# Designing an antibody Fv against a bacterial DUF6883 protein

The target is a bacterial DUF6883 domain-containing protein, possibly just one domain of it: MKLPGRDRAFVPERKLTAYLLSLSHPVGRAKARFFHRFGFDASNTDLLRDELLALALARHADVARTEHTAYGTKYVVDGSLSTPSGDEVVVRTVWMIEKSEPDARRFVTAYPA

The starting design is an antibody Fv: VH: QVQLVQSGAEVKKPGSSVKVSCKASGGTIRKLVISWVRQAPGQGLEWMGWINPKHGTTNYAQKFQGRVIITADESSNTAYMELNSLKSEDTAVYYCAKGVKIKSKHAVIINPGALDIWGQGTMVTVSS VL: DIVLTQTPLSLPVSLGDQASISCRSSQSVLDDYGDNMLHWYLQKPGQSPKLLIYKASNRYSGVPDRFSGSGSGTDFTLKISRVEAEDLGVYFCSQALLNRPTTFGAGTKLELK

A model of the two together, with the target as the first chain:
Amino acid sequence: MKLPGRDRAFVPERKLTAYLLSLSHPVGRAKARFFHRFGFDASNTDLLRDELLALALARHADVARTEHTAYGTKYVVDGSLSTPSGDEVVVRTVWMIEKSEPDARRFVTAYPA
Amino acid sequence: QVQLVQSGAEVKKPGSSVKVSCKASGGTIRKLVISWVRQAPGQGLEWMGWINPKHGTTNYAQKFQGRVIITADESSNTAYMELNSLKSEDTAVYYCAKGVKIKSKHAVIINPGALDIWGQGTMVTVSS
Amino acid sequence: DIVLTQTPLSLPVSLGDQASISCRSSQSVLDDYGDNMLHWYLQKPGQSPKLLIYKASNRYSGVPDRFSGSGSGTDFTLKISRVEAEDLGVYFCSQALLNRPTTFGAGTKLELK
């Protein structure tokens, strides 16, 4: 099973700059250290966004878990990223289909699998 | 197996620029990390920088920052190193080399920064 | 930048001797995954460098087992158990920690007495 409507996947820029790549974020800084180690940072956020979108579209990226909430459905998708350092790393990504925005697949977070 | 073939020797005047090419065969340059390393006559090895062509990201040694430009052209499967404002101390053999990639049993590809395939070298002589 | 100091700078040997070359780094080259990002190369006269050992102790494909690497953190050693004529040349250590400029030692010339 793939992420439903994955061609409509969307990564908010602020999720990358203020959370996933922020070394000062109290919750996200461990994730930020991981991505920085492999060459993603605030100066190249387009690279991480494009890799996350490509992960959602990948032939081998199956939904590992589905979680239904009052506000919508979360989908967990594992896949690999090609990094600026020349590595390939496996990450777990979380996507949300909100009841209020049923046409969007909003990126929530990513971390090492 | 990947091979790297470099452009021929060059003689340059101080203040000019040189652009050395590094053509890959037996593989696509998009999948490689290409480093440039130089060696002055009778001297050791000096790393200049690298490029990851897939992302266009580069990293330069501080000594060369502002003088070196490393690029890649996927259509010709070729990497380039351009060194500007040449001085006599830039006389050296210039090598391109690819980083080794280590496959793990869990489909993770690691680049430890070791250089396993080297070009033949390009002699650049800077003299008046 | 991380400075690598090789000793000796010149190592005269007879064929069949054991040879030992030291590389000391100004900072630890141990990465966050527990790997020592220290590599060894041989450059024979008139040739490009060739990779011998990667990550301190791993022989690259085709390298004879008379070559061995050891060490951790800041102190590393390359050993040749029985020197052959094809082993003559200059040996370089190199560190390639991610997100750090790569550096090389000054080299150790292995030569006949």

Its heavy chain (HC) and light chain (LC) are each numbered sequentially, and residues without a chain label are the target's. HC CDR-H2 sits against Leu47, Glu51 and the stretch from Ser82 to Pro84. HC CDR-H3 follows the neighbouring stretch from Ser85 to Glu88, while the LC loops gather around a helix bearing Arg37 and Phe38. All structures and outcomes here are computational predictions, and none comes from an assay.

## 1. HC A107S and LC D32Y

HC Ala107 grazes Val90, while LC Asp32 packs and forms a salt bridge with Arg37. The pair seems unfavorable to predicted binding. No reliable pose emerges. Losing the charge opposite Arg37 is a plausible cause, though neither substitution is tested alone.

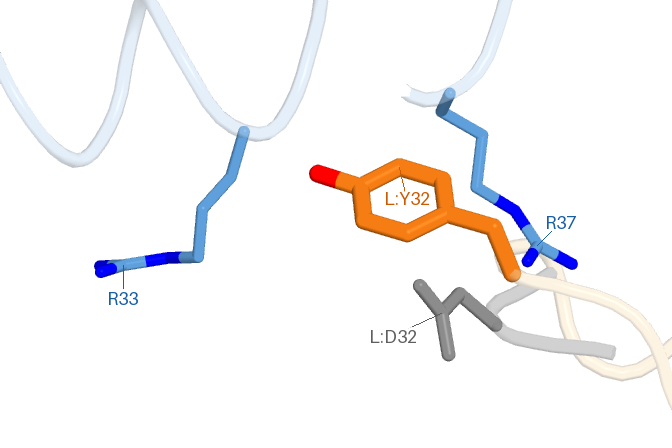
LC D32Y near Arg33 and Arg37, with the old side chain gray, the new one orange and target residues blue. Dashes in these pictures mark polar contacts in a single prediction; only those that persist from model to model count as bonds in the text.

## 2. HC H55K

HC His55 packs against Leu47, Ser82 and Thr83, and hydrogen-bonds to Glu51 and the Ser82 and Thr83 backbone. With lysine there, predicted contact with the target weakens. The model finds no dependable pose, suggesting that a positive charge near Glu51 cannot replace the ring's shape and hydrogen bonds.

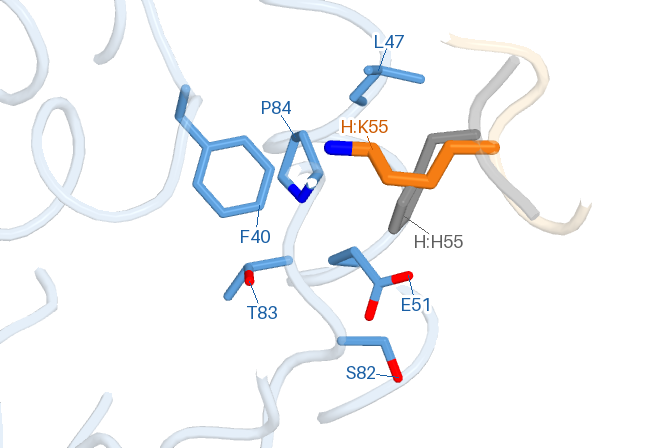
HC H55K laid onto the earlier pose, near Leu47, Glu51, Ser82 and Thr83.

## 3. HC H55G and LC Y33S

This candidate removes the HC His55 ring beside Leu47 and Glu51, and the LC Tyr33 ring that packs on Arg37 and Phe38 and hydrogen-bonds to Arg37. In silico, affinity declines relative to the best design so far. The placement becomes uncertain, probably because the small replacements offer little packing surface.

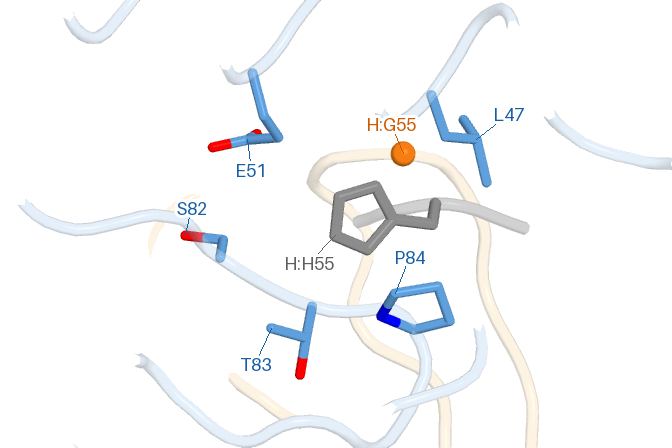
HC H55G near Leu47, Glu51, Ser82, Thr83 and Pro84.

## 4. HC N52F and HC T57L

HC Asn52 hydrogen-bonds to the Thr83 and Pro84 backbone, and HC Thr57 both packs and hydrogen-bonds with Pro84. Together, the substitutions appear to hurt predicted binding. No convincing pose results. Neither new side chain can hydrogen-bond, which may matter, but their separate effects are unknown.

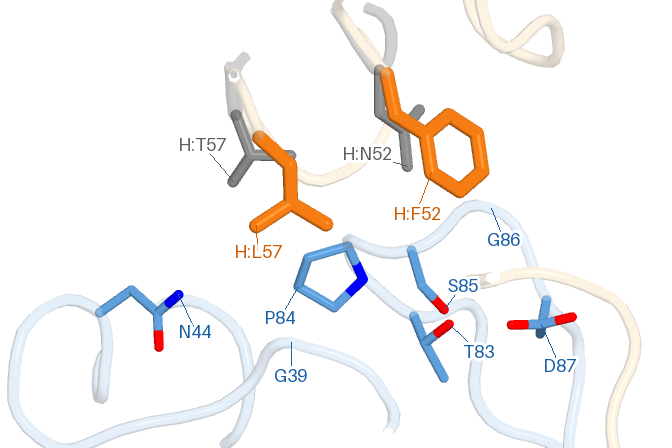
HC N52F and T57L laid onto the earlier pose, near Thr83, Pro84, Ser85 and Gly86.

## 5. HC N111Q

HC Asn111 hydrogen-bonds to the Ser85 backbone and, through its own backbone, to Asp87. With glutamine, binding is expected to weaken. The complex is not modelled with confidence. The extra methylene may misplace the amide without adding a compensating interaction.

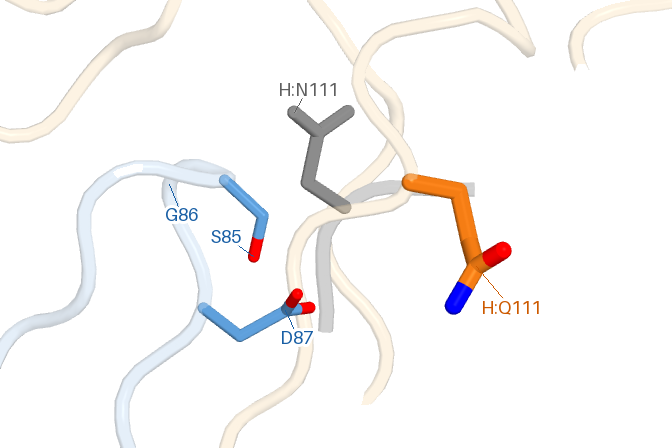
HC N111Q beside Ser85, Gly86 and Asp87.

## 6. HC I110L

HC Ile110 only brushes Asp87. The leucine variant's computed affinity improves, making it the best design so far. HC Leu110 packs on Gly86 and bonds to Asp87 through its backbone, while HC His106 gains a backbone bond with Val90. HC Ile109 shifts from Glu88 to Asp87, and HC Lys54 loses its Glu51 salt bridge. The benefit may come from the loop settling differently.

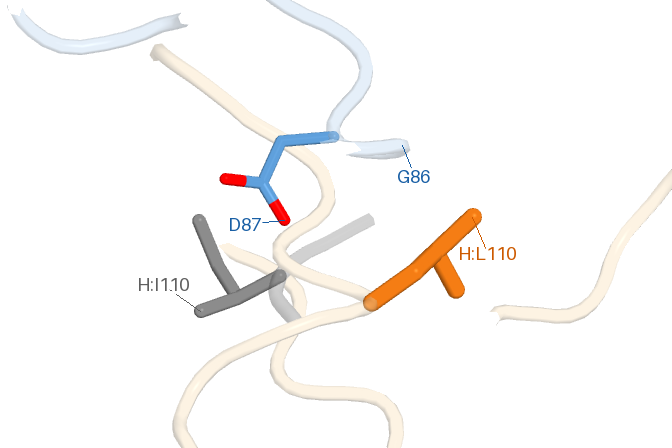
HC I110L beside Gly86 and Asp87.

## 7. HC N52F and HC N111R

HC Asn52 now packs on Gly86 besides bonding to the Thr83 and Pro84 backbone, and HC Asn111 bonds to Ser85 and Asp87. This pair seems favorable to predicted binding and is carried forward. HC Phe52 packs on Ser82 and Gly86, and HC Arg111 packs and forms a salt bridge with Asp87. The salt bridges from HC Lys54 to Glu51 and LC Asp32 to Arg37 return. Both a ring over small residues and a matched charge could help, and phenylalanine is evidently tolerated here, despite candidate 4.

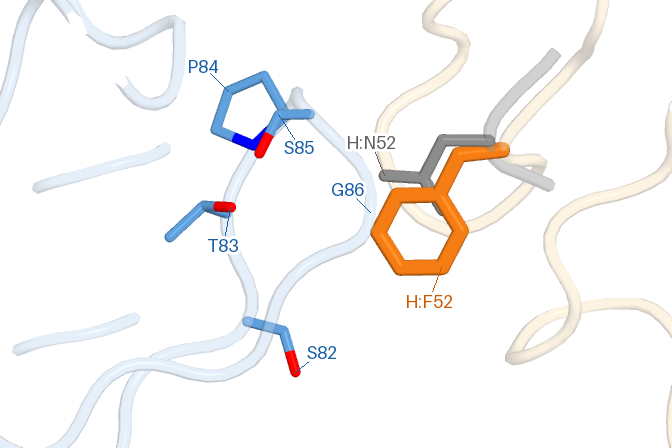
HC N52F beside the target stretch from Ser82 to Gly86.

## 8. HC L110I and HC P112T

HC Leu110 now makes only marginal contact with Asp87, and HC Pro112 has no steady target partner. With both substitutions, modelled binding strengthens, and the candidate becomes the best design so far. The restored HC Ile110 packs on Glu88 and pairs with its backbone. HC Thr112 packs on Gly86 and Asp87 and makes a backbone bond to Asp87, while HC Val108 gains packing on Val90. Replacing proline frees a backbone NH, which may help the loop align with the target strand.

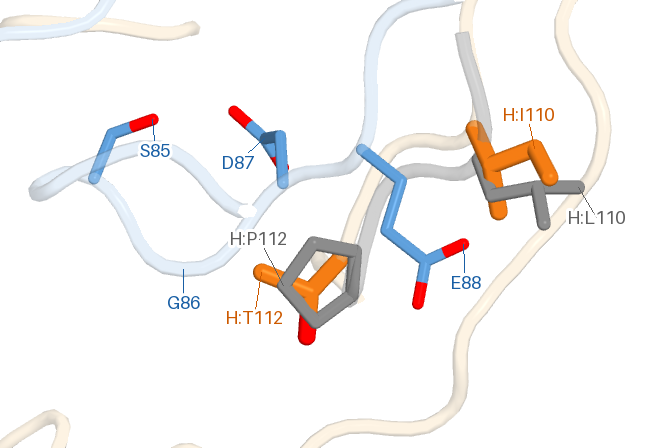
HC L110I and P112T along Ser85, Gly86, Asp87 and Glu88.

## 9. HC F52Y and HC R111N

HC Phe52 packs on Ser82 and Gly86, and HC Arg111 forms a salt bridge with Asp87. In silico, this candidate's affinity falls far below the best design so far. HC Tyr52 keeps only Gly86, and HC Asn111 holds Asp87 by a backbone bond. HC Lys101 also loses a salt bridge with Glu88, and HC Val108 its backbone bond with Val90. The added hydroxyl, the missing charge or both may unsettle the fit.

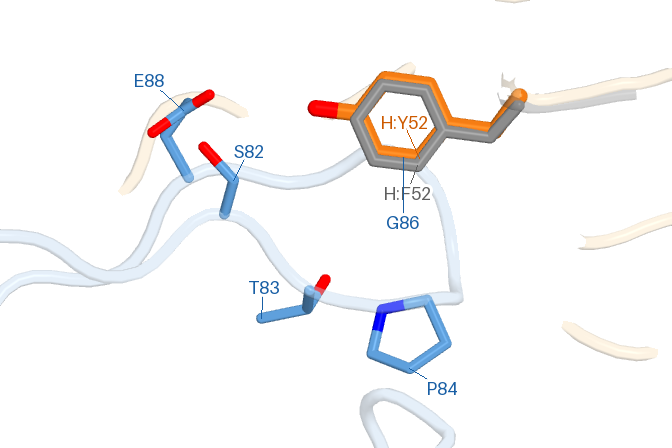
HC F52Y near Ser82, Thr83, Pro84, Gly86 and Glu88.

## 10. HC F52N and LC L98K

HC Phe52 covers Ser82 and Gly86, while LC Leu98 packs on Arg37 and Phe38. These substitutions look strongly unfavorable to predicted binding. HC Asn52 recovers its bonds to the Thr83 and Pro84 backbone, and LC Lys98 leaves the helix for a salt bridge with Asp87. The new polar contacts apparently cannot repay the lost packing.

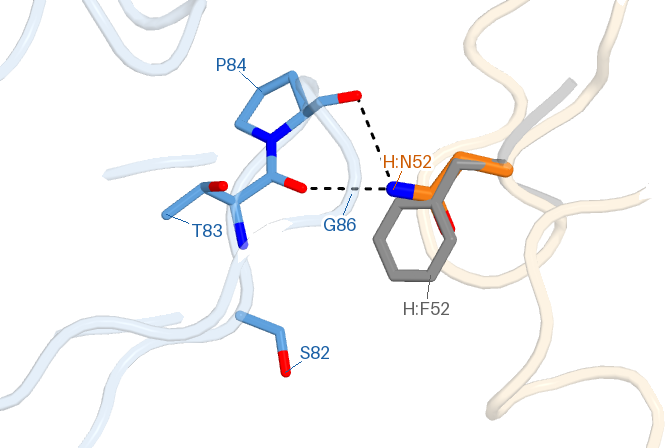
HC F52N near Ser82, Thr83, Pro84 and Gly86.

## 11. HC V33I and HC R111K

HC Val33, in CDR-H1, rests on Gly86, and HC Arg111 pairs with Asp87. With both replaced, binding is expected to weaken sharply. HC Ile33 still reaches Gly86, but HC Lys111 forms its salt bridge with Glu88, keeping a backbone bond to Asp87. The Val90 backbone bond passes from HC Val108 to HC Ala107, suggesting that the loop slips along the strand.

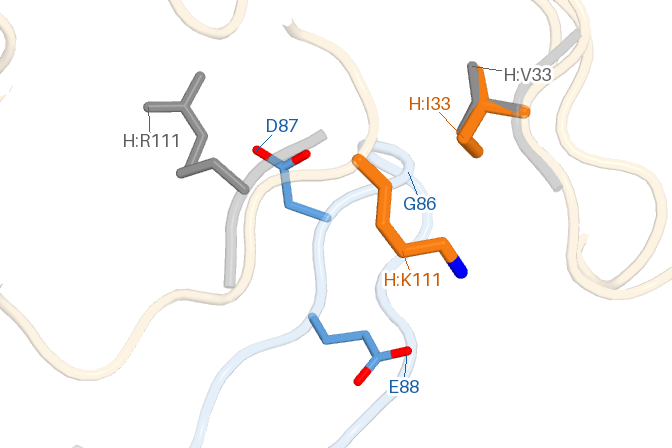
HC R111K and V33I near Gly86, Asp87 and Glu88, with the old binder laid onto the new pose.

## 12. HC R111K and LC Y33P

HC Arg111 pairs with Asp87, while LC Tyr33 packs on Arg37 and Phe38 and hydrogen-bonds to Arg37. Computed affinity drops far below the best design so far. HC Lys111 hydrogen-bonds to Ser85 and Asp87 without a salt bridge, and LC Pro33 scarcely reaches Arg37. Lysine again fails to reproduce arginine's pairing, though the lost aromatic ring could matter as much.

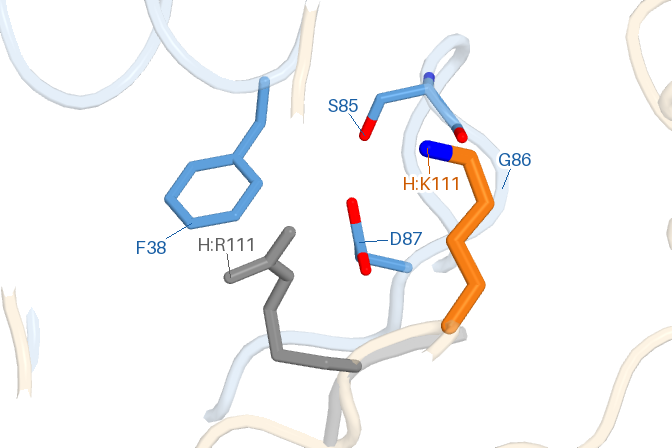
HC R111K near Phe38, Ser85, Gly86 and Asp87.

## 13. HC H55T and HC I110H

HC His55 packs on Leu47, Glu51, Thr83 and Pro84 and hydrogen-bonds to Glu51 and the Ser82 backbone. HC Ile110 packs and pairs backbones with Glu88. The substitutions seem very damaging to predicted binding. No trustworthy pose remains. Threonine is probably too short to span histidine's partners, although position 110 may contribute.

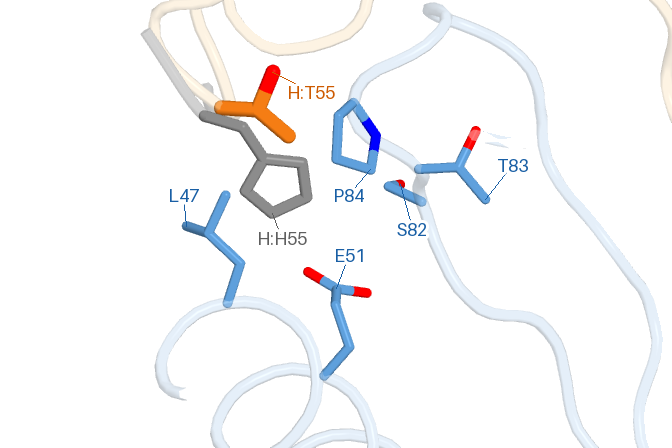
HC H55T near Leu47, Glu51, Ser82, Thr83 and Pro84.

## 14. HC K54R and HC I109L

HC Lys54 forms a salt bridge with Glu51 and both packs and hydrogen-bonds with Ser82, while HC Ile109 packs on Phe38 and Val89. With these substitutions, predicted binding weakens greatly. The model cannot place the binder reliably. Both changes preserve chemical character, so shape may matter, but the contacts leave the result unexplained.

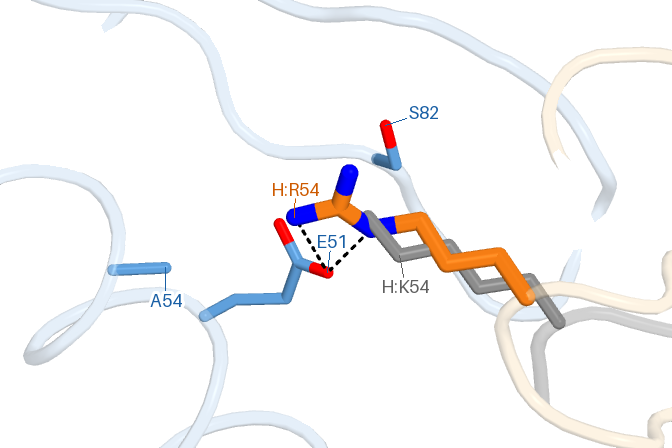
HC K54R near Glu51, Ala54 and Ser82.

## 15. HC V108G

HC Val108 packs on Val90 and pairs with its backbone. In silico, the glycine variant's affinity declines. HC Gly108 only skims Glu88 and Val90, and backbone bonds to them form from HC Ile109 and HC Ala107, respectively. HC Phe52 and HC Lys54 also lose contacts with Ser82. Valine's branched, strand-favoring side chain probably helps keep the loop in register.

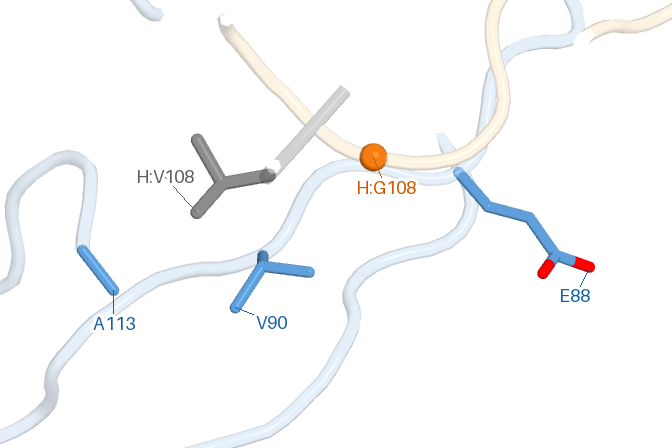
HC V108G near Glu88, Val90 and Ala113.

## 16. HC R111N and LC L98W

HC Arg111 supplies the Asp87 salt bridge, and LC Leu98 packs on Arg37 and Phe38. This pair appears highly unfavorable to predicted binding. LC Trp98 extends the packing to Gly39 and Ser85, and HC Asn111 touches Ser85, Gly86 and Asp87 without a salt bridge. HC His55 loses its hydrogen bond to Glu51. The wider contact apparently does not offset the lost charge, and tryptophan's bulk may itself disturb the fit.

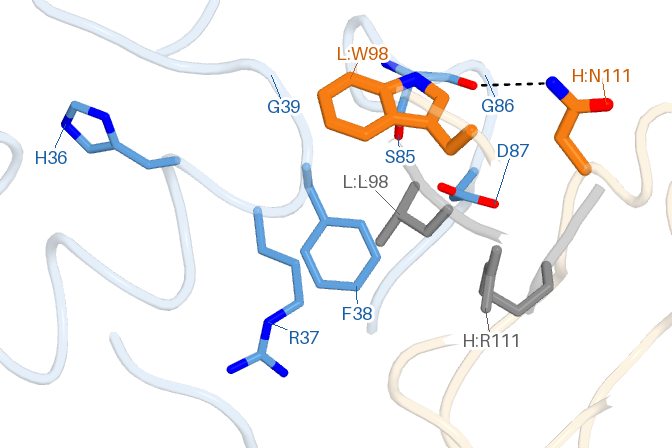
LC L98W and HC R111N near Arg37, Phe38, Gly39, Ser85, Gly86 and Asp87.

## The resulting design

Candidate 8 is best overall, with a confidently modelled interface and far better predicted binding than the start. It carries HC N52F, N111R and P112T, with HC position 110 back at isoleucine.

Its sequence is: VH: QVQLVQSGAEVKKPGSSVKVSCKASGGTIRKLVISWVRQAPGQGLEWMGWIFPKHGTTNYAQKFQGRVIITADESSNTAYMELNSLKSEDTAVYYCAKGVKIKSKHAVIIRTGALDIWGQGTMVTVSS VL: DIVLTQTPLSLPVSLGDQASISCRSSQSVLDDYGDNMLHWYLQKPGQSPKLLIYKASNRYSGVPDRFSGSGSGTDFTLKISRVEAEDLGVYFCSQALLNRPTTFGAGTKLELK

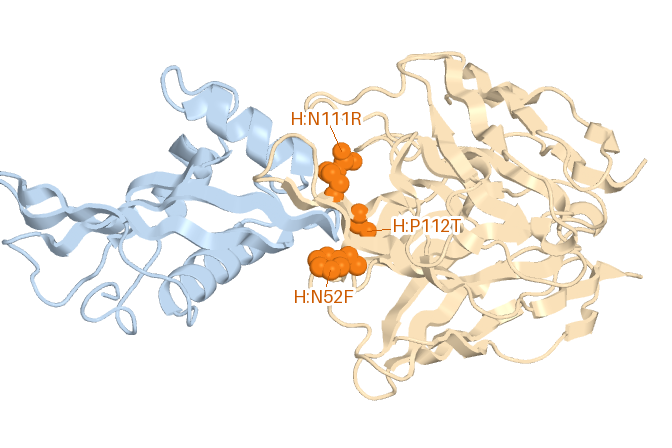
The final complex, with the target pale blue, the binder pale orange and side chains that differ from the start as orange spheres.

## What the target wants

The predictions favor a CDR-H3 that lies along the strand from Gly86 to Val90. Branched hydrophobic residues at HC 108 to 110 provide packing and backbone pairing, and HC Thr112 adds a backbone bond. HC Arg111 and HC Lys101 meet the acidic Asp87 and Glu88.

In CDR-H2, they favor phenylalanine at HC 52 over Ser82 and Gly86, lysine at 54 and histidine at 55 beside Glu51, and threonine at 57 on Pro84. The Arg37 and Phe38 helix suits an acid at LC 32, an aromatic ring at LC 33 and leucine at LC 98.

The predictions argue against replacing HC His55 or putting glycine at HC 108. Candidates that give up HC Arg111 or LC Tyr33 also fare worse, though always alongside a second substitution. Even conservative swaps, or ones that add contacts, can lower predicted affinity.